Target, a Sphingomonas VapC family toxin: MIVVDASLAVKWFLTEPDSNLALDLLERAEPDLCGPHFLGQEVCRALVAAANARRVEAVTARSAIRVWLARIESGQMPLHPVDWRMVQRATNIAIDLGHPLADCIYLALAIELDCELATCDAKFQAKASAVYPRVRLLSDFN

Starting binder, a nanobody: DVQLQESGGGLVQAGGSLRLSCAASGSIDGFLSMGWWRQAPGKEREFVARIRVVGLTNLADSVKGRFTISIDSAENTLALQMNRLKPEDTAVYYCFAWLLGRYWGQGTQVTVSS

Structure prediction before any mutation:
């Protein structure tokens, strides 16, 4: 089981550095990829932002959102609940690391599930690996 | 369920060209990946070309510069343009689509004679 964050999952739907690596991971490991319910909203937010910034066509963003939500609804992208207790633990991690809360929600879930966290954020990986060694960059999933 | 039907296969001389088409019975909007795989006699099915939801294309090294993949969303079809064909391109070519599920066509024979 691997928790993915929004920085990685967005690469499935937007042309960015390492999008091919992200899609390769999805193809190989999709039964084992998961995230918090918050991931659902974060990917949608990024796709809407990309369309509003005209980095992608609106029709392309709408199609990507449809695919993303269909995969969540069908259970092909398992999303886990994060209760307020886990949010409080994520805030403590965020303050301790000096890092934004959103990324630390993914880390808190990976710790709770005792599994790897996959991210494309090198700054976050570097900070978080000091607290939880199972944080890996997408580039390291070869 | 989406059904995929290939067409455009046949016999061609080495150096020639063919265009394969794959028609989908339902909408292919929201595909994650669509592409072509091939299987030569006595060999495992191998990757040829794909186009992904973000418009990224990948081709196998053995076909780069010779094959081009494209999609026509209005016609609900996927195409493979095959140029400068070689005898080693002889195979059954399968259309593949990754939507919610994974779907395969029945295949179309391509035979390249020397």
């Amino acid at each position: 089981m691997i928790v993915v964050d929004a920085s990685l999952a967005v690469k499935w739907f937007l042309t960015e550095p390492d999008s091919n690596l992200a899609l390769d991971l999805l193809e190989r490991a999709e039964p084992d990829l998961c995230g918090p319910h918050f991931l659902g909203q974060e990917v949608c937010r990024a796709l809407v932002a990309a369309a509003n910034a005209r980095r992608v066509e609106a029709v392309t963003a709408r199609s990507a959102i449809r695919v993303w939500l269909a995969r969540i609804e069908s259970g092909q992208m398992p999303l886990h609940p994060v209760d307020w207790r886990m949010v409080q633990r994520a805030t403590n991690i965020a303050i301790d690391l000096g890092h934004p809360l959103a990324d630390c929600i993914y880390l808190a879930l990976a710790i709770e599930l005792d599994c790897e966290l996959a991210t494309c954020d090198a700054k976050f990986q570097a900070k978080a690996s000091a607290v939880y060694p199972r944080v890996r960059l997408l580039s390291d999933f070869n | 369920d989406v059904q995929l039907q290939e067409s455009g296969g046949g016999l061609v001389q080495a150096g020639g060209s063919l265009r394969l088409s794959c028609a989908a019975s339902g909408s292919i909007d929201g595909f994650l990946s669509m592409g072509w795989w091939r299987q030569a006699p006595g060999k495992e099915r191998e990757f040829v070309a794909r186009i992904r939801v973000v418009g990224l294309t990948n081709l196998a090294d053995s076909v780069k510069g010779r094959f081009t993949i494209s999609i026509d969303s209005a016609e609900n079809t996927l195409a493979l343009q095959m140029n400068r064909l070689k005898p080693e391109d002889t195979a059954v070519y399968y259309c593949f689509a990754w939507l919610l599920g994974r779907y395969w066509g029945q295949g179309t024979q391509v035979t390249v004679s020397s």

The site is largely helical. One stretch of the target, from Lys11 to Glu30, offers greasy Phe13, Leu14, Leu23 and Leu26 alongside polar Asn20 and acidic Asp24 and Glu27. Another supplies Val67, Ala70, Arg71 and, in a loop, Gln76.

All structures and binding effects here are model predictions, and experiments might disagree. Numbering runs sequentially along each chain, with no antibody scheme. Mutated residues belong to the binder, and the partners they touch belong to the target. Each mutant is built on and compared with the reference, the best design so far.

Q: Ser33 grazes Glu27, Arg50 forms a salt bridge with it, and Leu100 rests on Ala70 and Arg71 while its backbone hydrogen-bonds to Gln76. With Ser33Gly, Arg50Lys and Leu100Ile, would the binder hold the target more firmly?

A: No, about as firmly in the prediction, so the reference stays. Gly33 has no steady partner, Lys50 pairs with Asp24 and Glu27, and Ile100 keeps Ala70 and Gln76. Preserving positive charge at 50 and greasiness at 100 probably limits the effect.

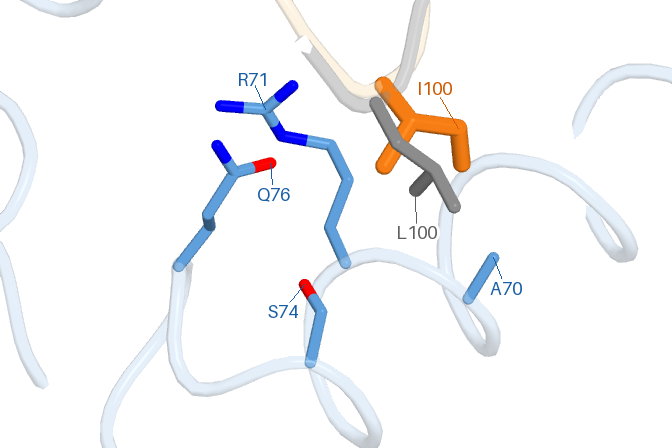
Leu100Ile near target Ala70, Arg71 and Gln76, with the old side chain gray, the new one orange and target residues blue. Throughout, dashed lines are the polar contacts of just the one model drawn; the discussion ignores those that don't recur across predictions.

Q: Val54 lies against Phe13 and Leu14, while Arg102 bonds to the Glu27 backbone and pairs with target Glu30. Do Val54Ile and Arg102Tyr leave affinity intact?

A: No, predicted affinity drops, and the complex has no reliable arrangement. Tyrosine cannot make the salt bridge, though the larger isoleucine could also be responsible.

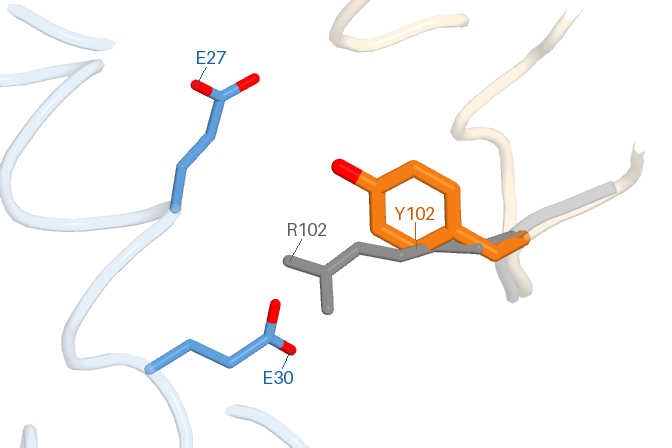
Arg102Tyr, laid onto the earlier design's pose, near target Glu27 and Glu30.

Q: Arg52 bonds to Asn20, leans on Leu23 and pairs with Asp24 and Glu27; Trp98 covers Leu26 and Glu27. Are Arg52Tyr and Trp98Asn favourable or unfavourable for binding?

A: Unfavourable, the model says, and the binder's placement becomes uncertain. Losing both a charge near the acids and a greasy cover for Leu26 is a plausible cause.

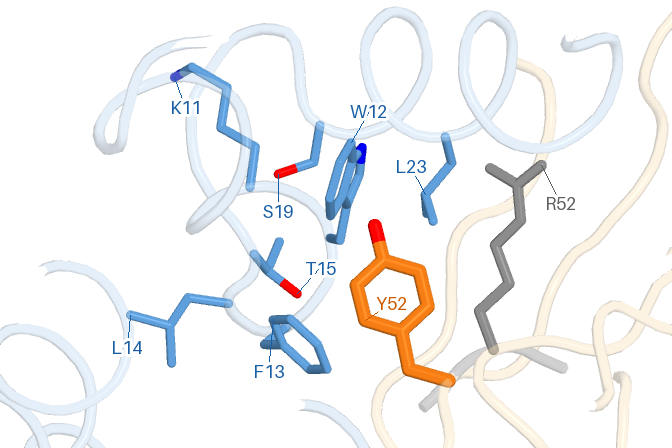
Arg52Tyr with target Lys11 through Thr15, Ser19 and Leu23.

Q: Arg52Lys and Trp98Tyr alter those same contacts while keeping a positive charge and an aromatic ring. Is this mutant worth pursuing?

A: No, it is predicted to bind worse, with no dependable pose. Lysine may lack arginine's spread of hydrogen bonds, or tyrosine may suit Leu26 poorly.

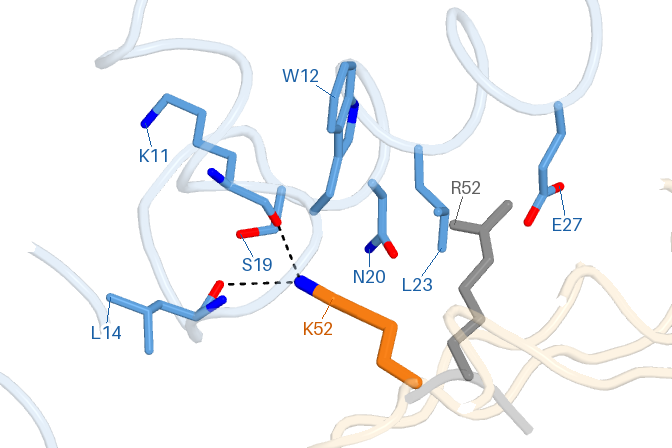
Arg52Lys near target Asn20, Leu23 and Glu27.

Q: Ser33 skims Glu27, Val53 touches Phe13, and Leu100 sits on Ala70 and Arg71. Where does Ser33Ile with Val53Arg and Leu100Arg belong: stronger binder, weaker binder or no change?

A: Weaker binder, as computed, and its position is unresolved. Two greasy contacts become charged, and Arg100 may repel target Arg71.

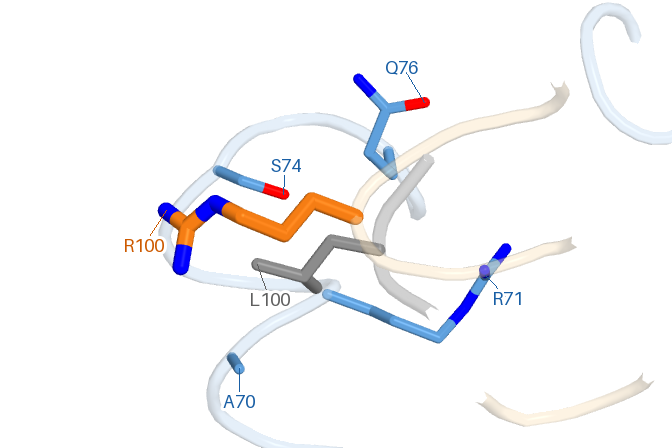
Leu100Arg near target Ala70, Arg71 and Gln76.

Q: Arg52Tyr replaces a partner of Asp24 and Glu27, and Leu100Trp enlarges the residue on Ala70 and Arg71. Is this mutant worth synthesizing for tighter binding?

A: No, it is expected to bind worse, and no trustworthy complex emerges. Lost arginine contacts or crowding at 100 could explain it.

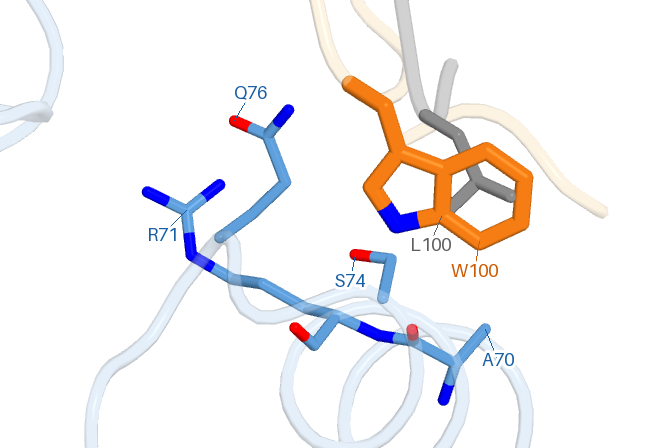
Leu100Trp near target Ala70, Arg71 and Ser74.

Q: Gly30 brushes Val67, Trp98 covers Leu26 and Glu27, and Leu100 meets Ala70 and Arg71. Would Gly30Ile, Trp98Arg and Leu100Asn give a firmer hold?

A: No, the modelled hold is looser and the pose doubtful. Polar side chains at 98 and 100 probably make poor partners for Leu26 and Ala70.

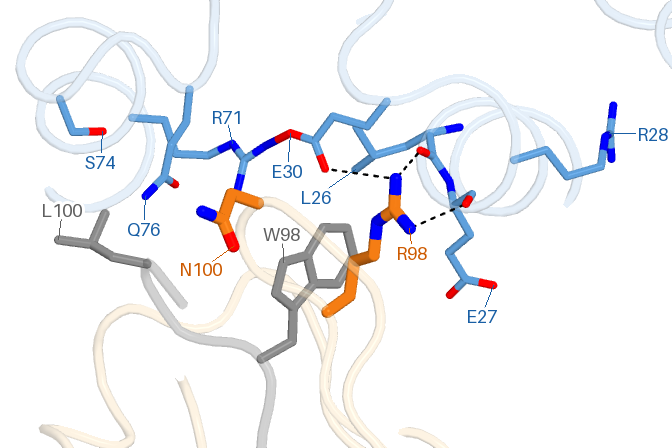
Trp98Arg and Leu100Asn near target Leu26, Glu27, Arg71 and Gln76.

Q: Arg50 pairs with Glu27, and Asn58 hydrogen-bonds to Asn20. Does affinity survive Arg50Gln with Asn58Arg?

A: No, computed affinity falls, without a convincing pose. A new charge at 58 may be unable to replace the salt bridge at 50.

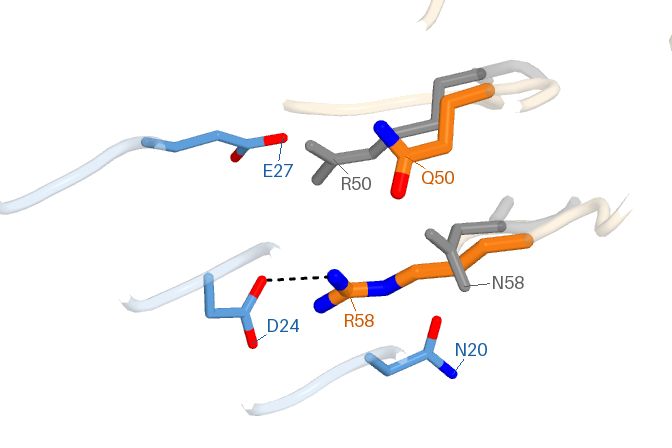
Asn58Arg and Arg50Gln near target Asn20, Asp24 and Glu27.

Q: Leu32 nestles against Val67 and Arg71, and Trp98 against Leu26 and Glu27. Are Leu32Ile and Trp98Leu favourable or unfavourable?

A: Favourable in the prediction, and both enter the reference. The binder shifts: Ile32 meets Phe13 and Val67, and Leu98 keeps Leu26. Binder Ser33 and Trp37 gain hydrogen bonds to Glu27, and Arg52 trades Asn20 for the Leu14 backbone. Val54 leaves Phe13, and Leu100 loses its bond to Gln76. Removing the bulky ring may permit this reseating, but neither mutation is tested alone.

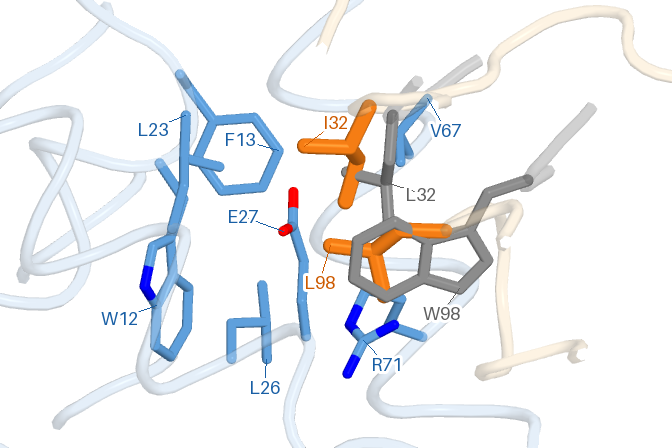
Leu32Ile and Trp98Leu near target Phe13, Leu26, Glu27 and Val67.

Q: Ser33 now bonds to Glu27, and Arg52 to the Trp12 and Leu14 backbones. Arg102 lies along Glu27 to Ala29 and pairs with target Asp32. Is Ser33Met with Arg52Ile and Arg102Asp worth pursuing?

A: No, predicted binding is far worse, with no settled pose. The new side chains cannot donate those hydrogen bonds, and Asp102 brings negative charge toward an acidic surface.

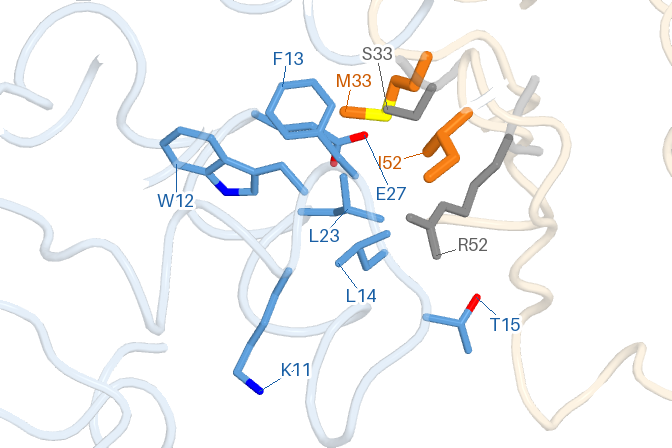
Arg52Ile and Ser33Met near target Trp12, Leu14 and Glu27.

Q: Arg50 touches Leu23 and pairs with Asp24 and Glu27, while Leu98 rests on Leu26. Do Arg50Tyr and Leu98Lys make a stronger binder, a weaker one or no change?

A: A much weaker one in the model, which cannot place it reliably. The acids lose a partner and greasy Leu26 is offered a charge, both likely costs.

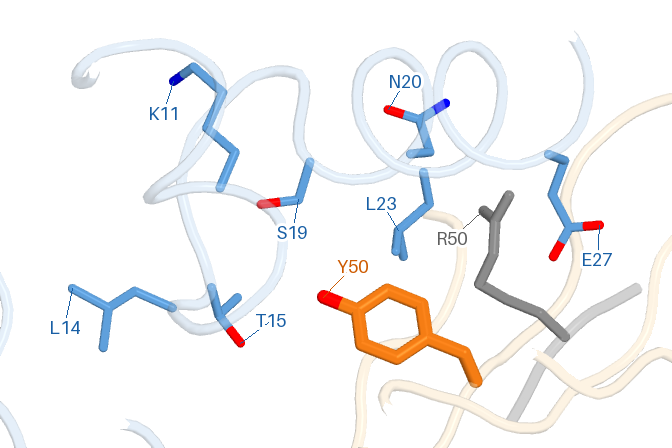
Arg50Tyr near target Asn20, Leu23 and Glu27.

Q: Ile32 contacts Phe13 and Val67, Arg52 grips target backbone, and Gly101 grazes Arg71 and Gln76. Is Ile32Tyr with Arg52Tyr and Gly101Gln worth making for tighter binding?

A: No, it is expected to bind far worse, and its geometry is uncertain. Added bulk may clash, and every mutant replacing Arg52 so far has fared worse, though always with other mutations present.

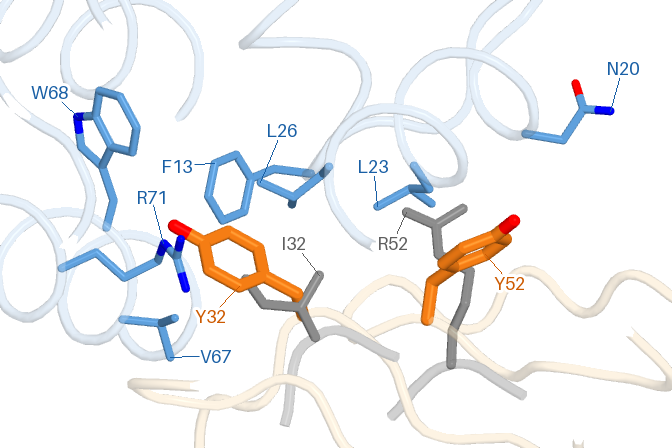
Ile32Tyr and Arg52Tyr near target Phe13, Leu23 and Val67.

Q: Gly30 just reaches Val67, and Arg50 engages Asp24 and Glu27. Would the binder hold more firmly with Gly30Asp and Arg50Phe?

A: No, far less firmly by prediction, with no credible pose. Glutamine, tyrosine and now phenylalanine at 50 all accompany losses, whereas lysine does not, suggesting that the charge matters.

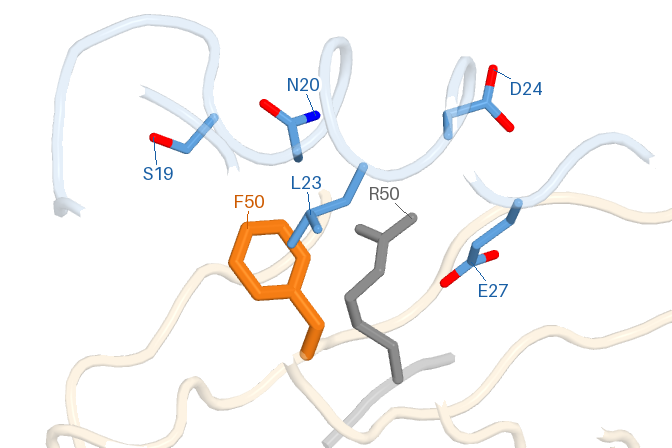
Arg50Phe near target Leu23, Asp24 and Glu27.

Q: Phe96 presses on Glu27, and Leu98 on Leu26. Do Phe96Met and Leu98Pro leave affinity intact?

A: No, modelled affinity declines. Pro98 touches Leu26 and Glu27 and makes a backbone bond to Arg71, but Met96 only skims Glu27, and binder Leu100 loses Ala70 and its bond to Arg71. Proline may reshape the loop at its neighbour's expense.

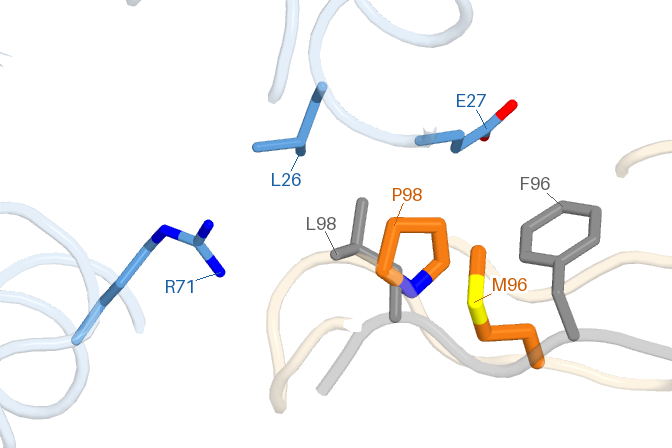
Leu98Pro and Phe96Met near target Leu26, Glu27 and Arg71.

Q: Ser33 hydrogen-bonds to Glu27. Is Ser33Gly alone favourable or unfavourable?

A: Strongly unfavourable in the prediction, leaving the pose in doubt. The same mutation appeared in a neutral mutant when serine only grazed Glu27, so the hydroxyl probably matters once the binder has shifted.

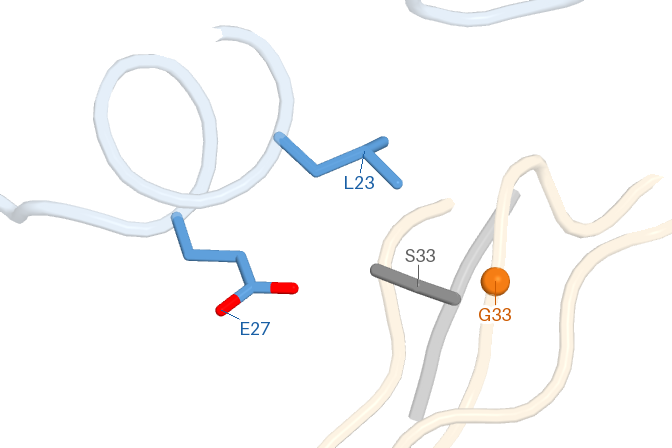
Ser33Gly near target Leu23 and Glu27.

Q: Leu100 touches Ala70, and its backbone bonds to Arg71. Is Leu100Val worth pursuing?

A: Yes, it is predicted to bind far better and becomes the reference. Val100 keeps both contacts and also fits against Arg71, while binder Leu56 reaches Thr15. The shorter side chain may let the loop sit closer, although these small contact changes do not fully explain so large a gain.

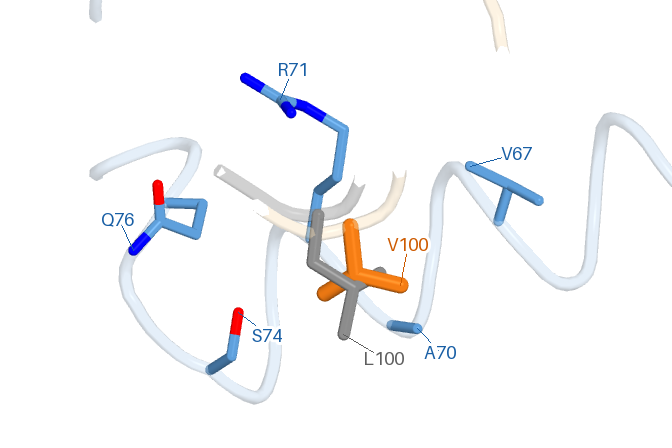
Leu100Val near target Val67, Ala70 and Arg71.

Q: Gly30 brushes Ser63, Arg66 and Val67; Arg102 lies on Glu27 and Ala29 and bonds to the Arg28 backbone. Do Gly30Glu and Arg102Lys give a stronger binder, a weaker one or no change?

A: Essentially no computed change, so the reference stands. Binder Glu30 pairs with Arg66, and Lys102 bonds to the Leu26 backbone and touches Glu27, but binder Trp37 loses Asp24 and Glu27. Gains and losses may cancel.

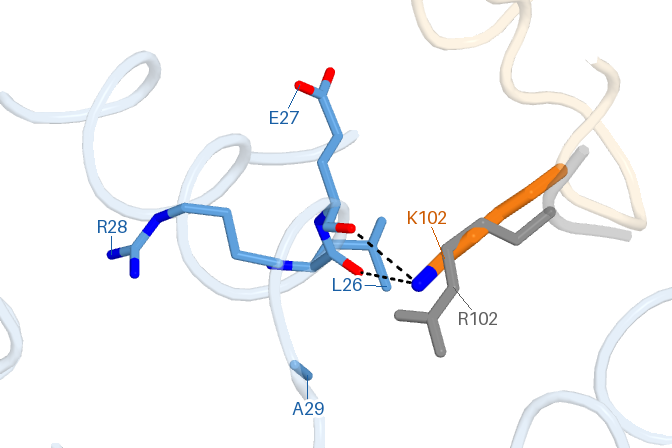
Arg102Lys near target Leu26, Glu27, Arg28 and Ala29.

Q: Gly30 still skims Ser63, Arg66 and Val67, Val53 has no steady partner, and Asn58 grazes Asn20. Is Gly30Glu with Val53Ile and Asn58Lys worth synthesizing for tighter binding?

A: Likely yes: predicted binding improves, and all three are kept. Lys58 lies on Asn20 and forms a salt bridge with Asp24, whereas binder Glu30 and Ile53 add no firm contact. Binder Ile32 gains Leu26 and Arg52 bonds to Thr15, while Trp37 loses its acidic partners. Lys58 is the likeliest contributor, though it is not tested alone.

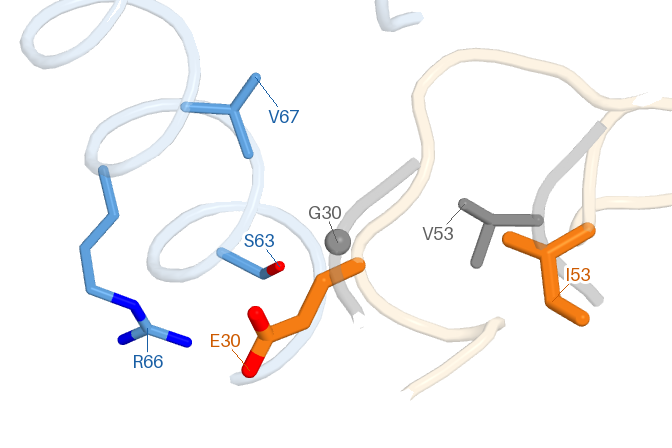
Gly30Glu and Val53Ile with target Ser63, Arg66 and Val67.

The best design overall carries Gly30Glu, Leu32Ile, Val53Ile, Asn58Lys, Trp98Leu and Leu100Val. It is predicted to bind far better than the start, with a confidently modelled interface.

Its sequence: DVQLQESGGGLVQAGGSLRLSCAASGSIDEFISMGWWRQAPGKEREFVARIRIVGLTKLADSVKGRFTISIDSAENTLALQMNRLKPEDTAVYYCFALLVGRYWGQGTQVTVSS

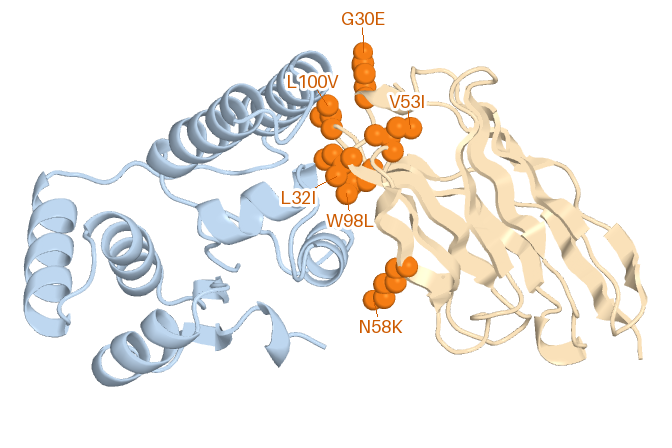
The whole final complex, with the target pale blue, the binder pale orange and side chains that differ from the start as orange spheres.

Against this target, the predictions favour positive charge at binder positions 50 and 58, facing Asp24 and Glu27, and a serine at 33 to bond with Glu27. They favour arginine at 52, reaching the target backbone at Lys11, Trp12 and Leu14, and a basic residue at 102 beside the backbone of Leu26 to Arg28.

The greasy contacts appear best served by modest aliphatic side chains: Ile32 against Trp12, Phe13, Leu26 and Val67, Leu98 on Leu26, and Val100 on Ala70, with backbone bonds from binder 99 and 100 to Arg71. Although most of the evidence comes from combined mutations, the predictions argue against neutralizing 50, replacing Arg52, removing the Ser33 hydroxyl in the shifted pose, making 102 acidic, or putting polar or very bulky side chains at 98 and 100.